# Reading a Charged Groove: Minibinder Design on a Bacterial Phosphatase

One arginine gives this site its character: it sits at the start of a target helix, with other basic residues scattered around it, and invites acidic partners. Close by, though, lie acidic loops and a greasier helix, so no single chemistry suits the whole surface.

The target is D,D-heptose 1,7-bisphosphate phosphatase, a bacterial enzyme that helps make a sugar precursor of lipopolysaccharide.

Target sequence: MSPAVFLDRDGTLIKEVDYLSDPDRVELIPGAGEALKALSASGFRLVLVTNQSGVARGLFNVETLDSIHERLTELLHEAGASLDGIYTCNHHPDFGPPCSCRKPEPGLLLQAAEDLQLDLKCSWMIGDAARDLEAGRRAGAESLLVRTGKGHILEQTWRRMGHNTDCVIESLAAAPSAIESALRQRRS

The binder is a 92-residue, three-helix minibinder.

Starting binder sequence: QITAKEAFEAIKAIFNAAGGKLTEDDIDDLILFLKVIVDLQDDPNNKARKRAEELIKALLKILEGGNVSYEEVKEKFDEFAKEMEEYLAKKQ

In silico complex, binder last:
Amino acid sequence: MSPAVFLDRDGTLIKEVDYLSDPDRVELIPGAGEALKALSASGFRLVLVTNQSGVARGLFNVETLDSIHERLTELLHEAGASLDGIYTCNHHPDFGPPCSCRKPEPGLLLQAAEDLQLDLKCSWMIGDAARDLEAGRRAGAESLLVRTGKGHILEQTWRRMGHNTDCVIESLAAAPSAIESALRQRRS
Amino acid sequence: QITAKEAFEAIKAIFNAAGGKLTEDDIDDLILFLKVIVDLQDDPNNKARKRAEELIKALLKILEGGNVSYEEVKEKFDEFAKEMEEYLAKKQ
């Protein structure tokens, strides 16, 4: 089984746009492509996990979401990076039955681990929100909070709750160094 | 494992940052932290727990596209915050 880095989309991998439906508005967080390239070179599988209730709410369709993710993949490829999987939860509690995939539920991470033979205990979840980190925790992965997107709101609370400040990074660009440092501390 | 105090601080931070508008993602995070309060194991008559449950219901109604205004949610948040301050002051 392989270690993975699970990635939130909005505010972590790309700049946040409310109900993003136009592929031309997809914009990588600075340094994201280089970070993913470095993580892949270090042996991590790279998996996008995202809540996208806009489909359930009728704001855009699956084909539009596919176009957004195709554009994202093109931008990553231009930077020398690629994703090993893209997992979306299109459900919403008010527009269908309860589901196990909408974060903070871990269902997307668990499904990816089954499909791609991932070792969740050696894996990381990187996101800008409490629901991202909780989904990672429930799946048995470690977590990194990025300050991009909404992550800056929670930084001080994370520190007061006894989480190591090494679990908070400026952006996805810092993830390769942060993960490397964390792995070295385990070995010492 | 976050404490009731830490959950309360996070809830306040999300509301303060929202600037009069809560996104679906804000609501997901709020509910995550409010469930810490709902899950408290002390007195079943804990008023903060009741206010947390009421606030969760109001937040979910926003997601349904319902006619719950930000002002109505903010009022319920203020009631919840008052009970949380009293709860924390009694030493937990």

The arginine is target R131. In the starting model, binder helix 2 brings D25 and D29 to it, while D26 pairs with target K150 and D28 with target R102. Binder helix 1 lies along target residues I153, T157, R160 and M161, and helix 3 sits near target H92 and D94.

Structures and binding changes alike are computer predictions that no experiment has checked, so whether any of these designs really binds is unknown. Each candidate is built on the baseline, the best design so far.

## 1. D25S + L60R

With D25S + L60R in place, the binder is predicted to outperform the baseline. On helix 2, D25 forms a salt bridge with target R131 but also sits near target E16, a like charge. S25 keeps hydrogen bonds to R131 without that charge. On helix 3, L60 has only slight contact with target D94, whereas R60 forms a salt bridge with it. Matching charge to D94 plausibly helps, but the two mutations are not separated. Both carry forward.

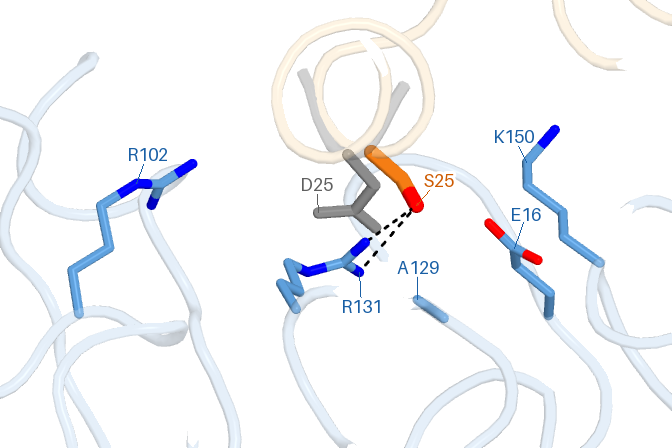
Close-up of D25S, old side chain gray, new one orange, with target residues E16, R131 and K150 among those in blue. These views use one predicted model apiece and draw its polar contacts as dashes; the text counts only contacts that most of the models share.

## 2. I2F + S25E

For the mutant I2F + S25E, target binding is predicted to be diminished. In the N-terminal loop, I2 packs against target M161; F2 only grazes target W158. At position 25, the glutamate still reaches R131, but again places a negative charge near target E16. That repulsion is a likely cost, though the weakened contact at position 2 may matter as well. The baseline keeps I2 and S25.

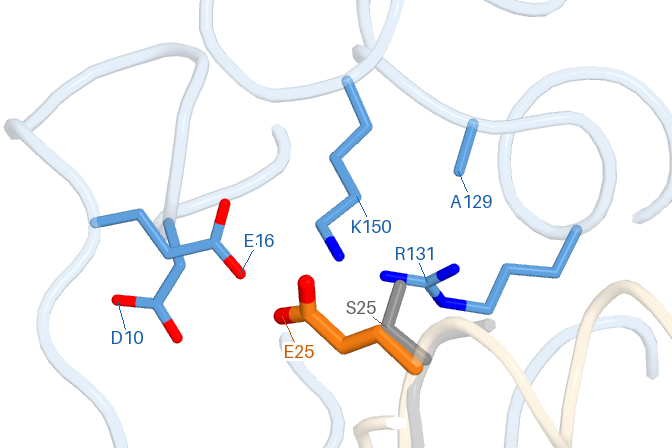
Close-up of S25E, with target residues E16, R131 and K150 among those drawn.

## 3. E6K + A17M + K21E

It seems that the E6K + A17M + K21E variant binds the target far less strongly than the baseline, as predicted. In the baseline, E6 lies lightly against target T157, R160 and M161, A17 packs on target I153, and K21, in the loop after helix 1, comes near target D18. The candidate has no reliable modelled placement, so its new contacts can't be read. E6K and K21E both put like charges near their target neighbors, a plausible problem, but no mutation is isolated. None is kept.

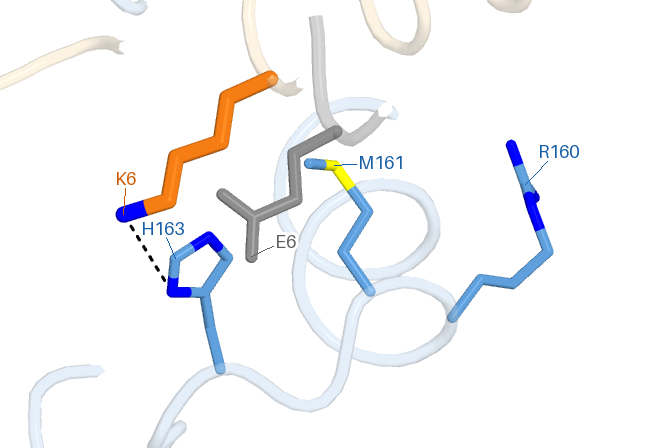
Close-up of E6K, with target residues R160, M161 and H163 drawn.

## 4. E24F + L32Y + F33L

Honestly, the E24F + L32Y + F33L mutant looks like a large step backward in the predictions. All three positions are on helix 2. E24 bonds with target Y19 and S53 and forms salt bridges with target R57 and R102; L32 packs on target A130 and E134, and F33 on A130 and L154. The model doesn't settle on a binding arrangement for the candidate. Phenylalanine cannot replace E24's charge, which may contribute, but the blame can't be divided. The baseline stands.

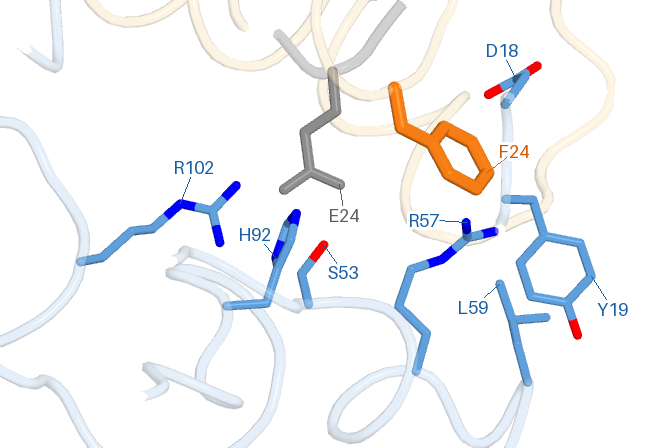
Close-up of E24F, with target residues Y19, S53, R57 and R102 among those drawn.

## 5. A10Y + S25E + D29W

A10Y + S25E + D29W may render the binder, relative to the baseline, far less potent at binding the target, according to the prediction. A10 packs on target T157 from helix 1. S25 hydrogen-bonds to R131, and D29 forms a salt bridge with that same arginine. Once more, the candidate's pose is too uncertain to interpret. Tryptophan cannot supply D29's negative charge, a plausible loss beside R131, yet the other two mutations remain suspects. All three are dropped.

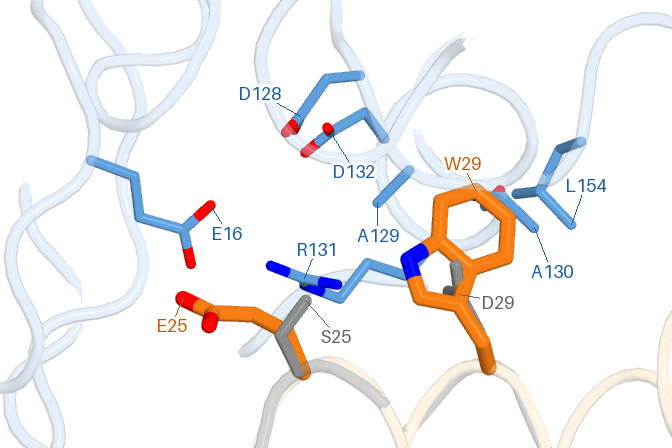
D29W and S25E laid onto the earlier design's pose, with target residues E16, A130 and R131 among those drawn.

## 6. L32M

When L32M is introduced into the baseline, predicted binding to the target declines. This is a single mutation, so the result belongs to it. L32 touches target A130 and E134; M32 touches both and adds P104 and R131. Nearby, however, S25 loses its backbone hydrogen bond to R131, and D28 and D29 lose some packing. The local gain doesn't explain the decline; those neighboring losses might. L32 stays.

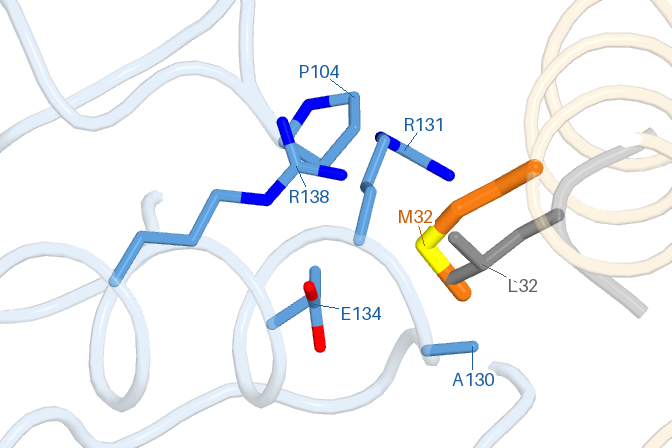
Close-up of L32M, with target residues P104, A130, R131 and E134 among those drawn.

## 7. A10H

With A10H in place, the binder is predicted to outperform the baseline. Alanine at this helix 1 position packs on target T157 alone, while H10 covers both T157 and M161. E6 also gains a hydrogen bond to target H163, and E9 gains packing on M161, although I2 loses its contact there. The larger side chain's extra coverage is a reasonable explanation. H10 joins the baseline.

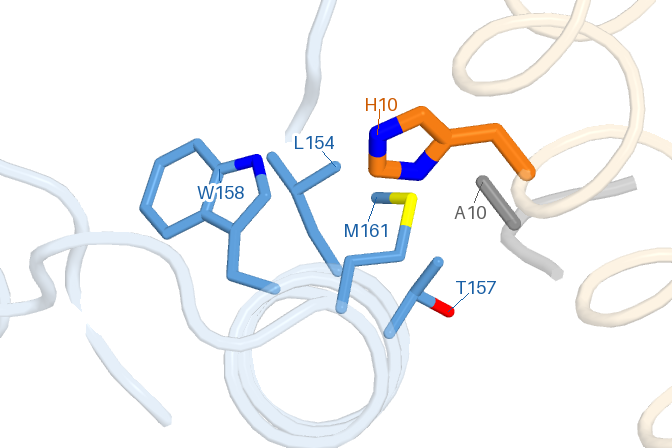
Close-up of A10H, with target residues T157 and M161 among those drawn.

## 8. I14L + A17E

For the mutant I14L + A17E, target binding is predicted to be diminished. Both positions are on helix 1. I14 has no steady target contact, whereas L14 packs on target I153. A17 already packs on I153, and E17 still does. Elsewhere, K21 loses a salt bridge with D18, and S25 its hydrogen bond to R131. A charged glutamate against greasy I153 may be costly, but the pair is not separated. Neither mutation is kept.

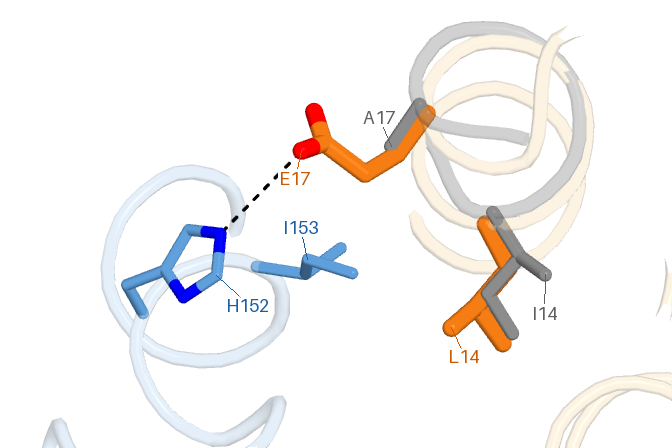
Close-up of A17E and I14L, with target residues H152 and I153 drawn.

## 9. A13I + A17L + E24K

It seems that the A13I + A17L + E24K variant binds the target far less strongly than the baseline, again as a prediction. A13 makes light contact with target I153, T157 and R160; A17 packs on I153; E24 bonds with S53 and pairs with R102. No dependable complex emerges for the candidate. E24K reverses the charge facing target arginines, a plausible fault, but bulkier residues on helix 1 could also disturb the fit. The baseline is unchanged.

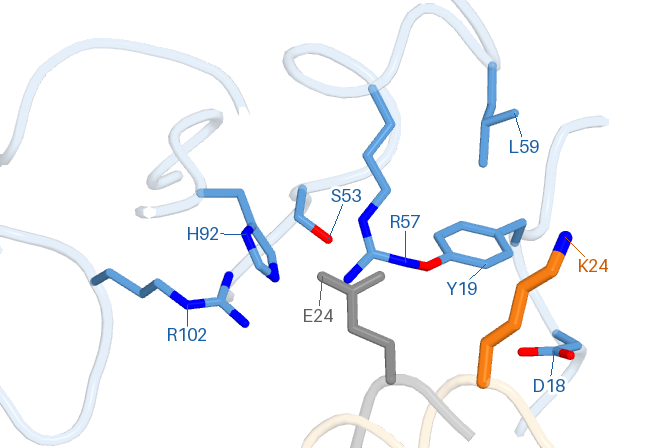
Close-up of E24K, with target residues S53, R57 and R102 among those drawn.

## 10. E9Y + L32Y + L55F

Honestly, the E9Y + L32Y + L55F mutant looks like an improvement in the predictions. On helix 1, E9 packs on target M161, while Y9 reaches R160 too. On helix 2, Y32 keeps P104 and A130 but exchanges E134 for R131. L55F, on helix 3, has no steady target contact before or after. The broader aromatic surface at position 9 may help, though no mutation earns sole credit. All three enter the baseline.

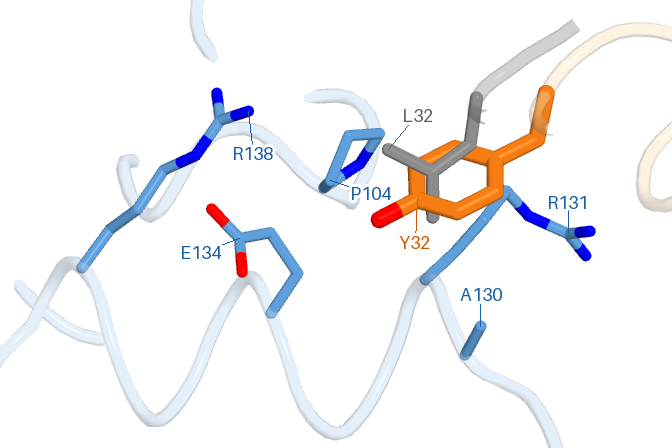
Close-up of L32Y, with target residues P104, A130, R131 and E134 among those drawn.

## 11. A17S + E24A + Y32I

A17S + E24A + Y32I may render the binder, relative to the baseline, far less potent at binding the target, the prediction suggests. S17 touches I153 more weakly than A17. A24 retains packing on Y19 and gains a backbone hydrogen bond to D18, but loses E24's links to S53 and R57. I32 keeps R131 and gives up P104 and A130. The lost polar and packing contacts plausibly add up, with no way to rank them. The baseline remains.

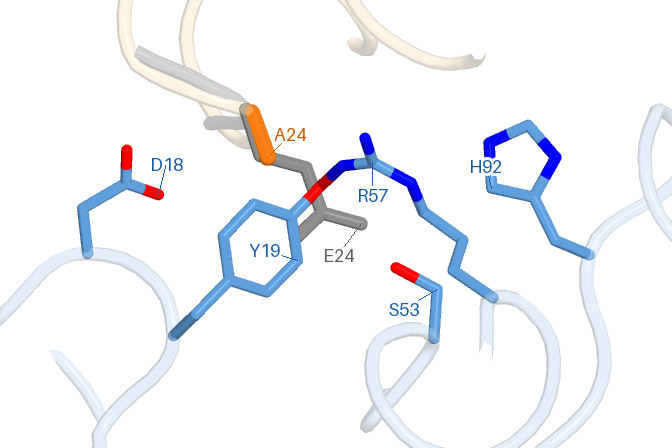
Close-up of E24A, with target residues D18, Y19, S53 and R57 among those drawn.

## 12. K5E + R60V

When K5E + R60V is introduced into the baseline, predicted binding to the target declines. On helix 1, K5 packs on target M161, and E5 does so only faintly. On helix 3, V60 still packs on D94 but cannot keep R60's salt bridge. Losing that opposite charge is a plausible cause, although K5E is also present. K5 and R60 stay.

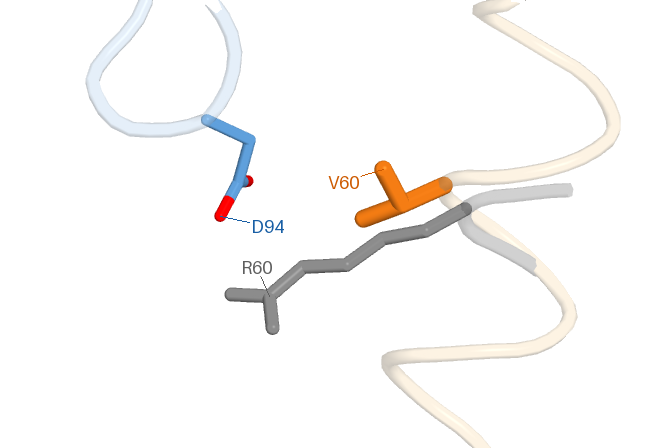
Close-up of R60V, with target residue D94 drawn.

## 13. Q1G

With Q1G in place, the binder is predicted to match the baseline. Position 1, in the N-terminal loop, has no steady target contact with either residue, which fits the flat result. E6 gains packing on M161, without a predicted benefit. Q1 is retained.

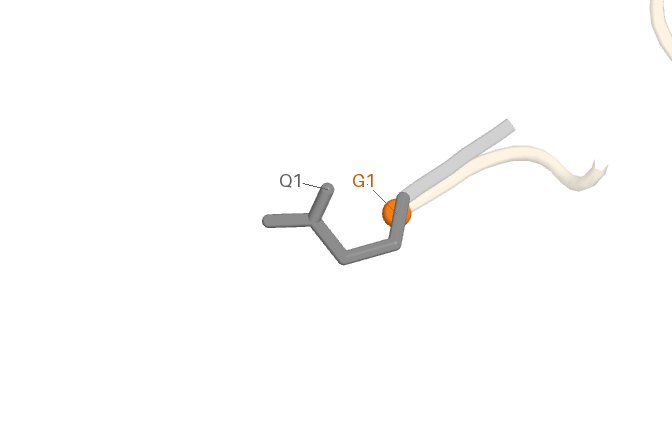
Close-up of Q1G, with no target residue near enough to be drawn.

## 14. S25R

For the mutant S25R, target binding is predicted to be preserved. S25 lies lightly against E16, R131 and K150. R25 forms salt bridges with target E16 and D128, but also sits near the like charge of R131. Attraction and repulsion may roughly cancel. The baseline keeps serine.

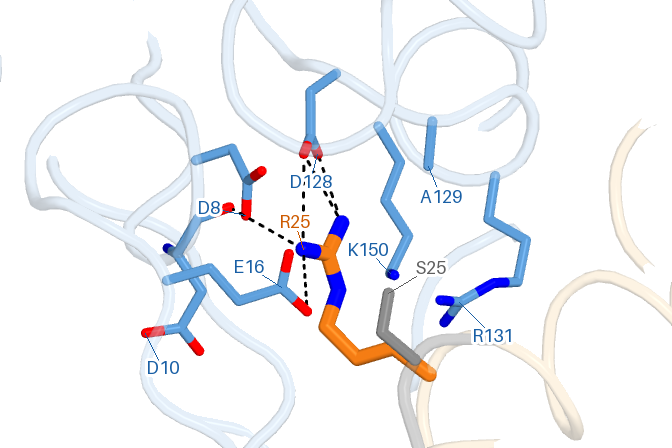
Close-up of S25R, with target residues E16, D128, R131 and K150 among those drawn.

## 15. I14L + E24S

It seems that the I14L + E24S variant binds the target more strongly than the baseline, by prediction. L14 packs on I153, which I14 merely brushes. S24 gives up E24's links to S53 and R57, but hydrogen-bonds to D18 through both backbone and side chain, and still packs on Y19. Removing a negative charge near D18 may help. The mutations arrive together, so credit is shared, and both join the baseline.

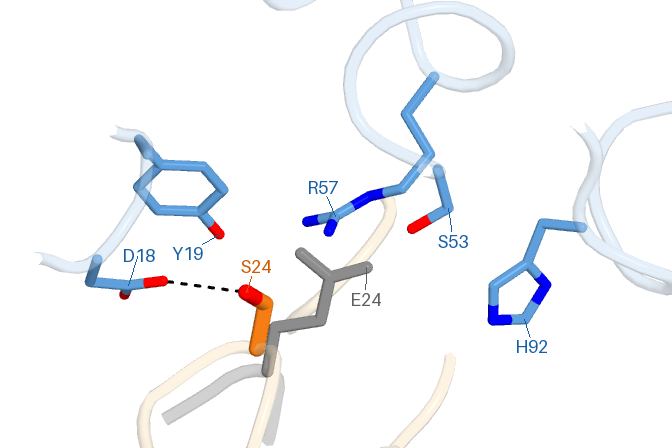
Close-up of E24S, with target residues D18, Y19, S53 and R57 among those drawn.

## 16. K5E + T23S

Honestly, the K5E + T23S mutant looks like a wash in the predictions. E5 still packs on M161, and S23, in the loop before helix 2, still packs on D18, as T23 does. S25 gains a hydrogen bond to K150. The largely preserved contacts fit the unchanged prediction. Neither mutation is carried forward.

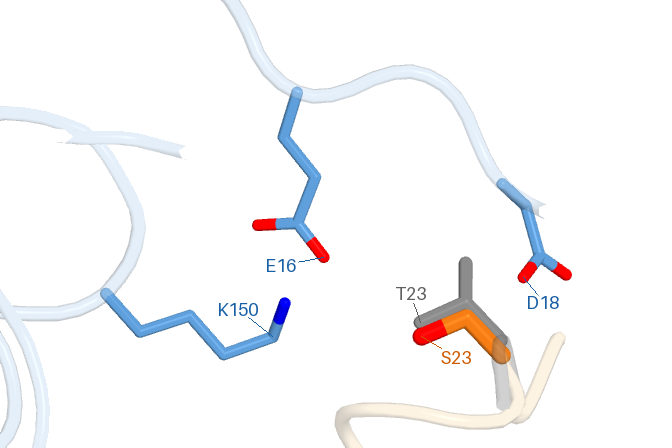
Close-up of T23S, with target residues E16, D18 and K150 drawn.

## 17. Y9N + S24R + S25N

Y9N + S24R + S25N may render the binder, relative to the baseline, far less potent at binding the target, in the model's estimate. Y9 packs on T157, R160 and M161; N9 only skims T157. R24 replaces serine's hydrogen bonds to D18 with a salt bridge, and N25 keeps the hydrogen bond to E16. Losing the aromatic surface at position 9 is a plausible cause, but not an isolated one. The baseline stands.

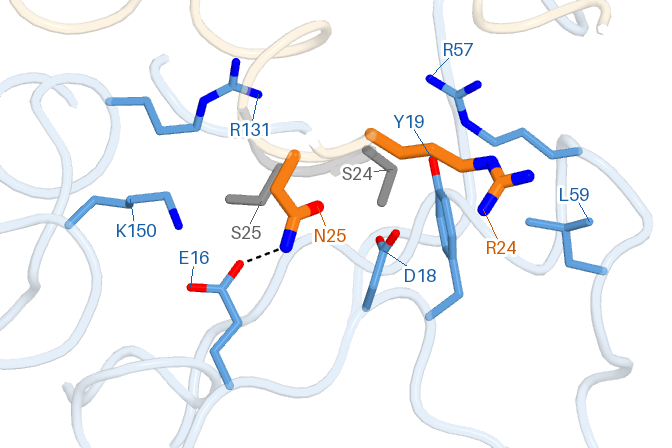
Close-up of S24R and S25N, with target residues E16, D18, Y19 and R57 among those drawn.

## The best design and what the target wants

The overall best is the candidate from trial 15, carrying E9Y, A10H, I14L, E24S, D25S, L32Y, L55F and L60R. It is predicted to bind far better than the start.

Final binder sequence: QITAKEAFYHIKALFNAAGGKLTSSDIDDLIYFLKVIVDLQDDPNNKARKRAEEFIKALRKILEGGNVSYEEVKEKFDEFAKEMEEYLAKKQ

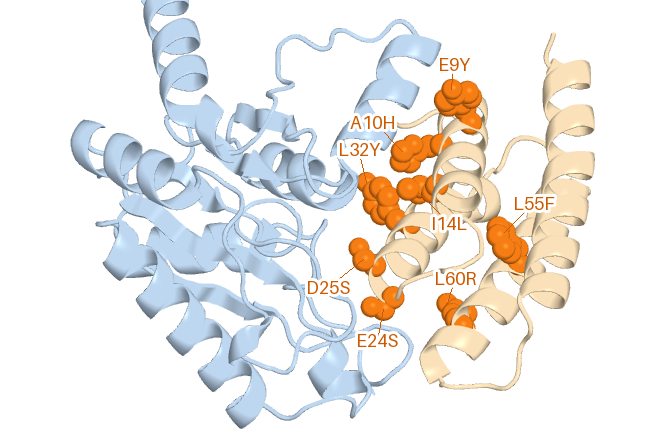
The whole final complex, target pale blue and binder pale orange, with side chains that differ from the start as orange spheres.

On helix 1, the predictions favor side chains that cover the target's I153–M161 stretch. Histidine at position 10 has the clearest support, having been tested alone. Tyrosine at 9 and leucine at 14 fit the same picture, but arrived with other mutations. Position 17 is best left as alanine: every candidate that changed it fared worse, always in company.

On helix 2, acids suit the basic patch: D26 faces K150, D28 faces R102 and D29 faces R131. Only D29 was altered, and never alone. Near E16 and D18, small polar residues look better. Serine serves well at 25, where glutamate appeared only in losing combinations and arginine brought no gain. Serine at 24 is promising, but shares its credit. At 32, methionine alone was unfavorable; tyrosine appeared in both a losing and a winning combination, so its value depends on context or remains hidden by its partners.

On helix 3, arginine at 60 suits D94, and the decline with valine agrees, though neither test was isolated. Overall, the predictions favor matching each charge to its immediate neighbor, covering the greasy helix, and avoiding like charges or the loss of well-placed polar contacts.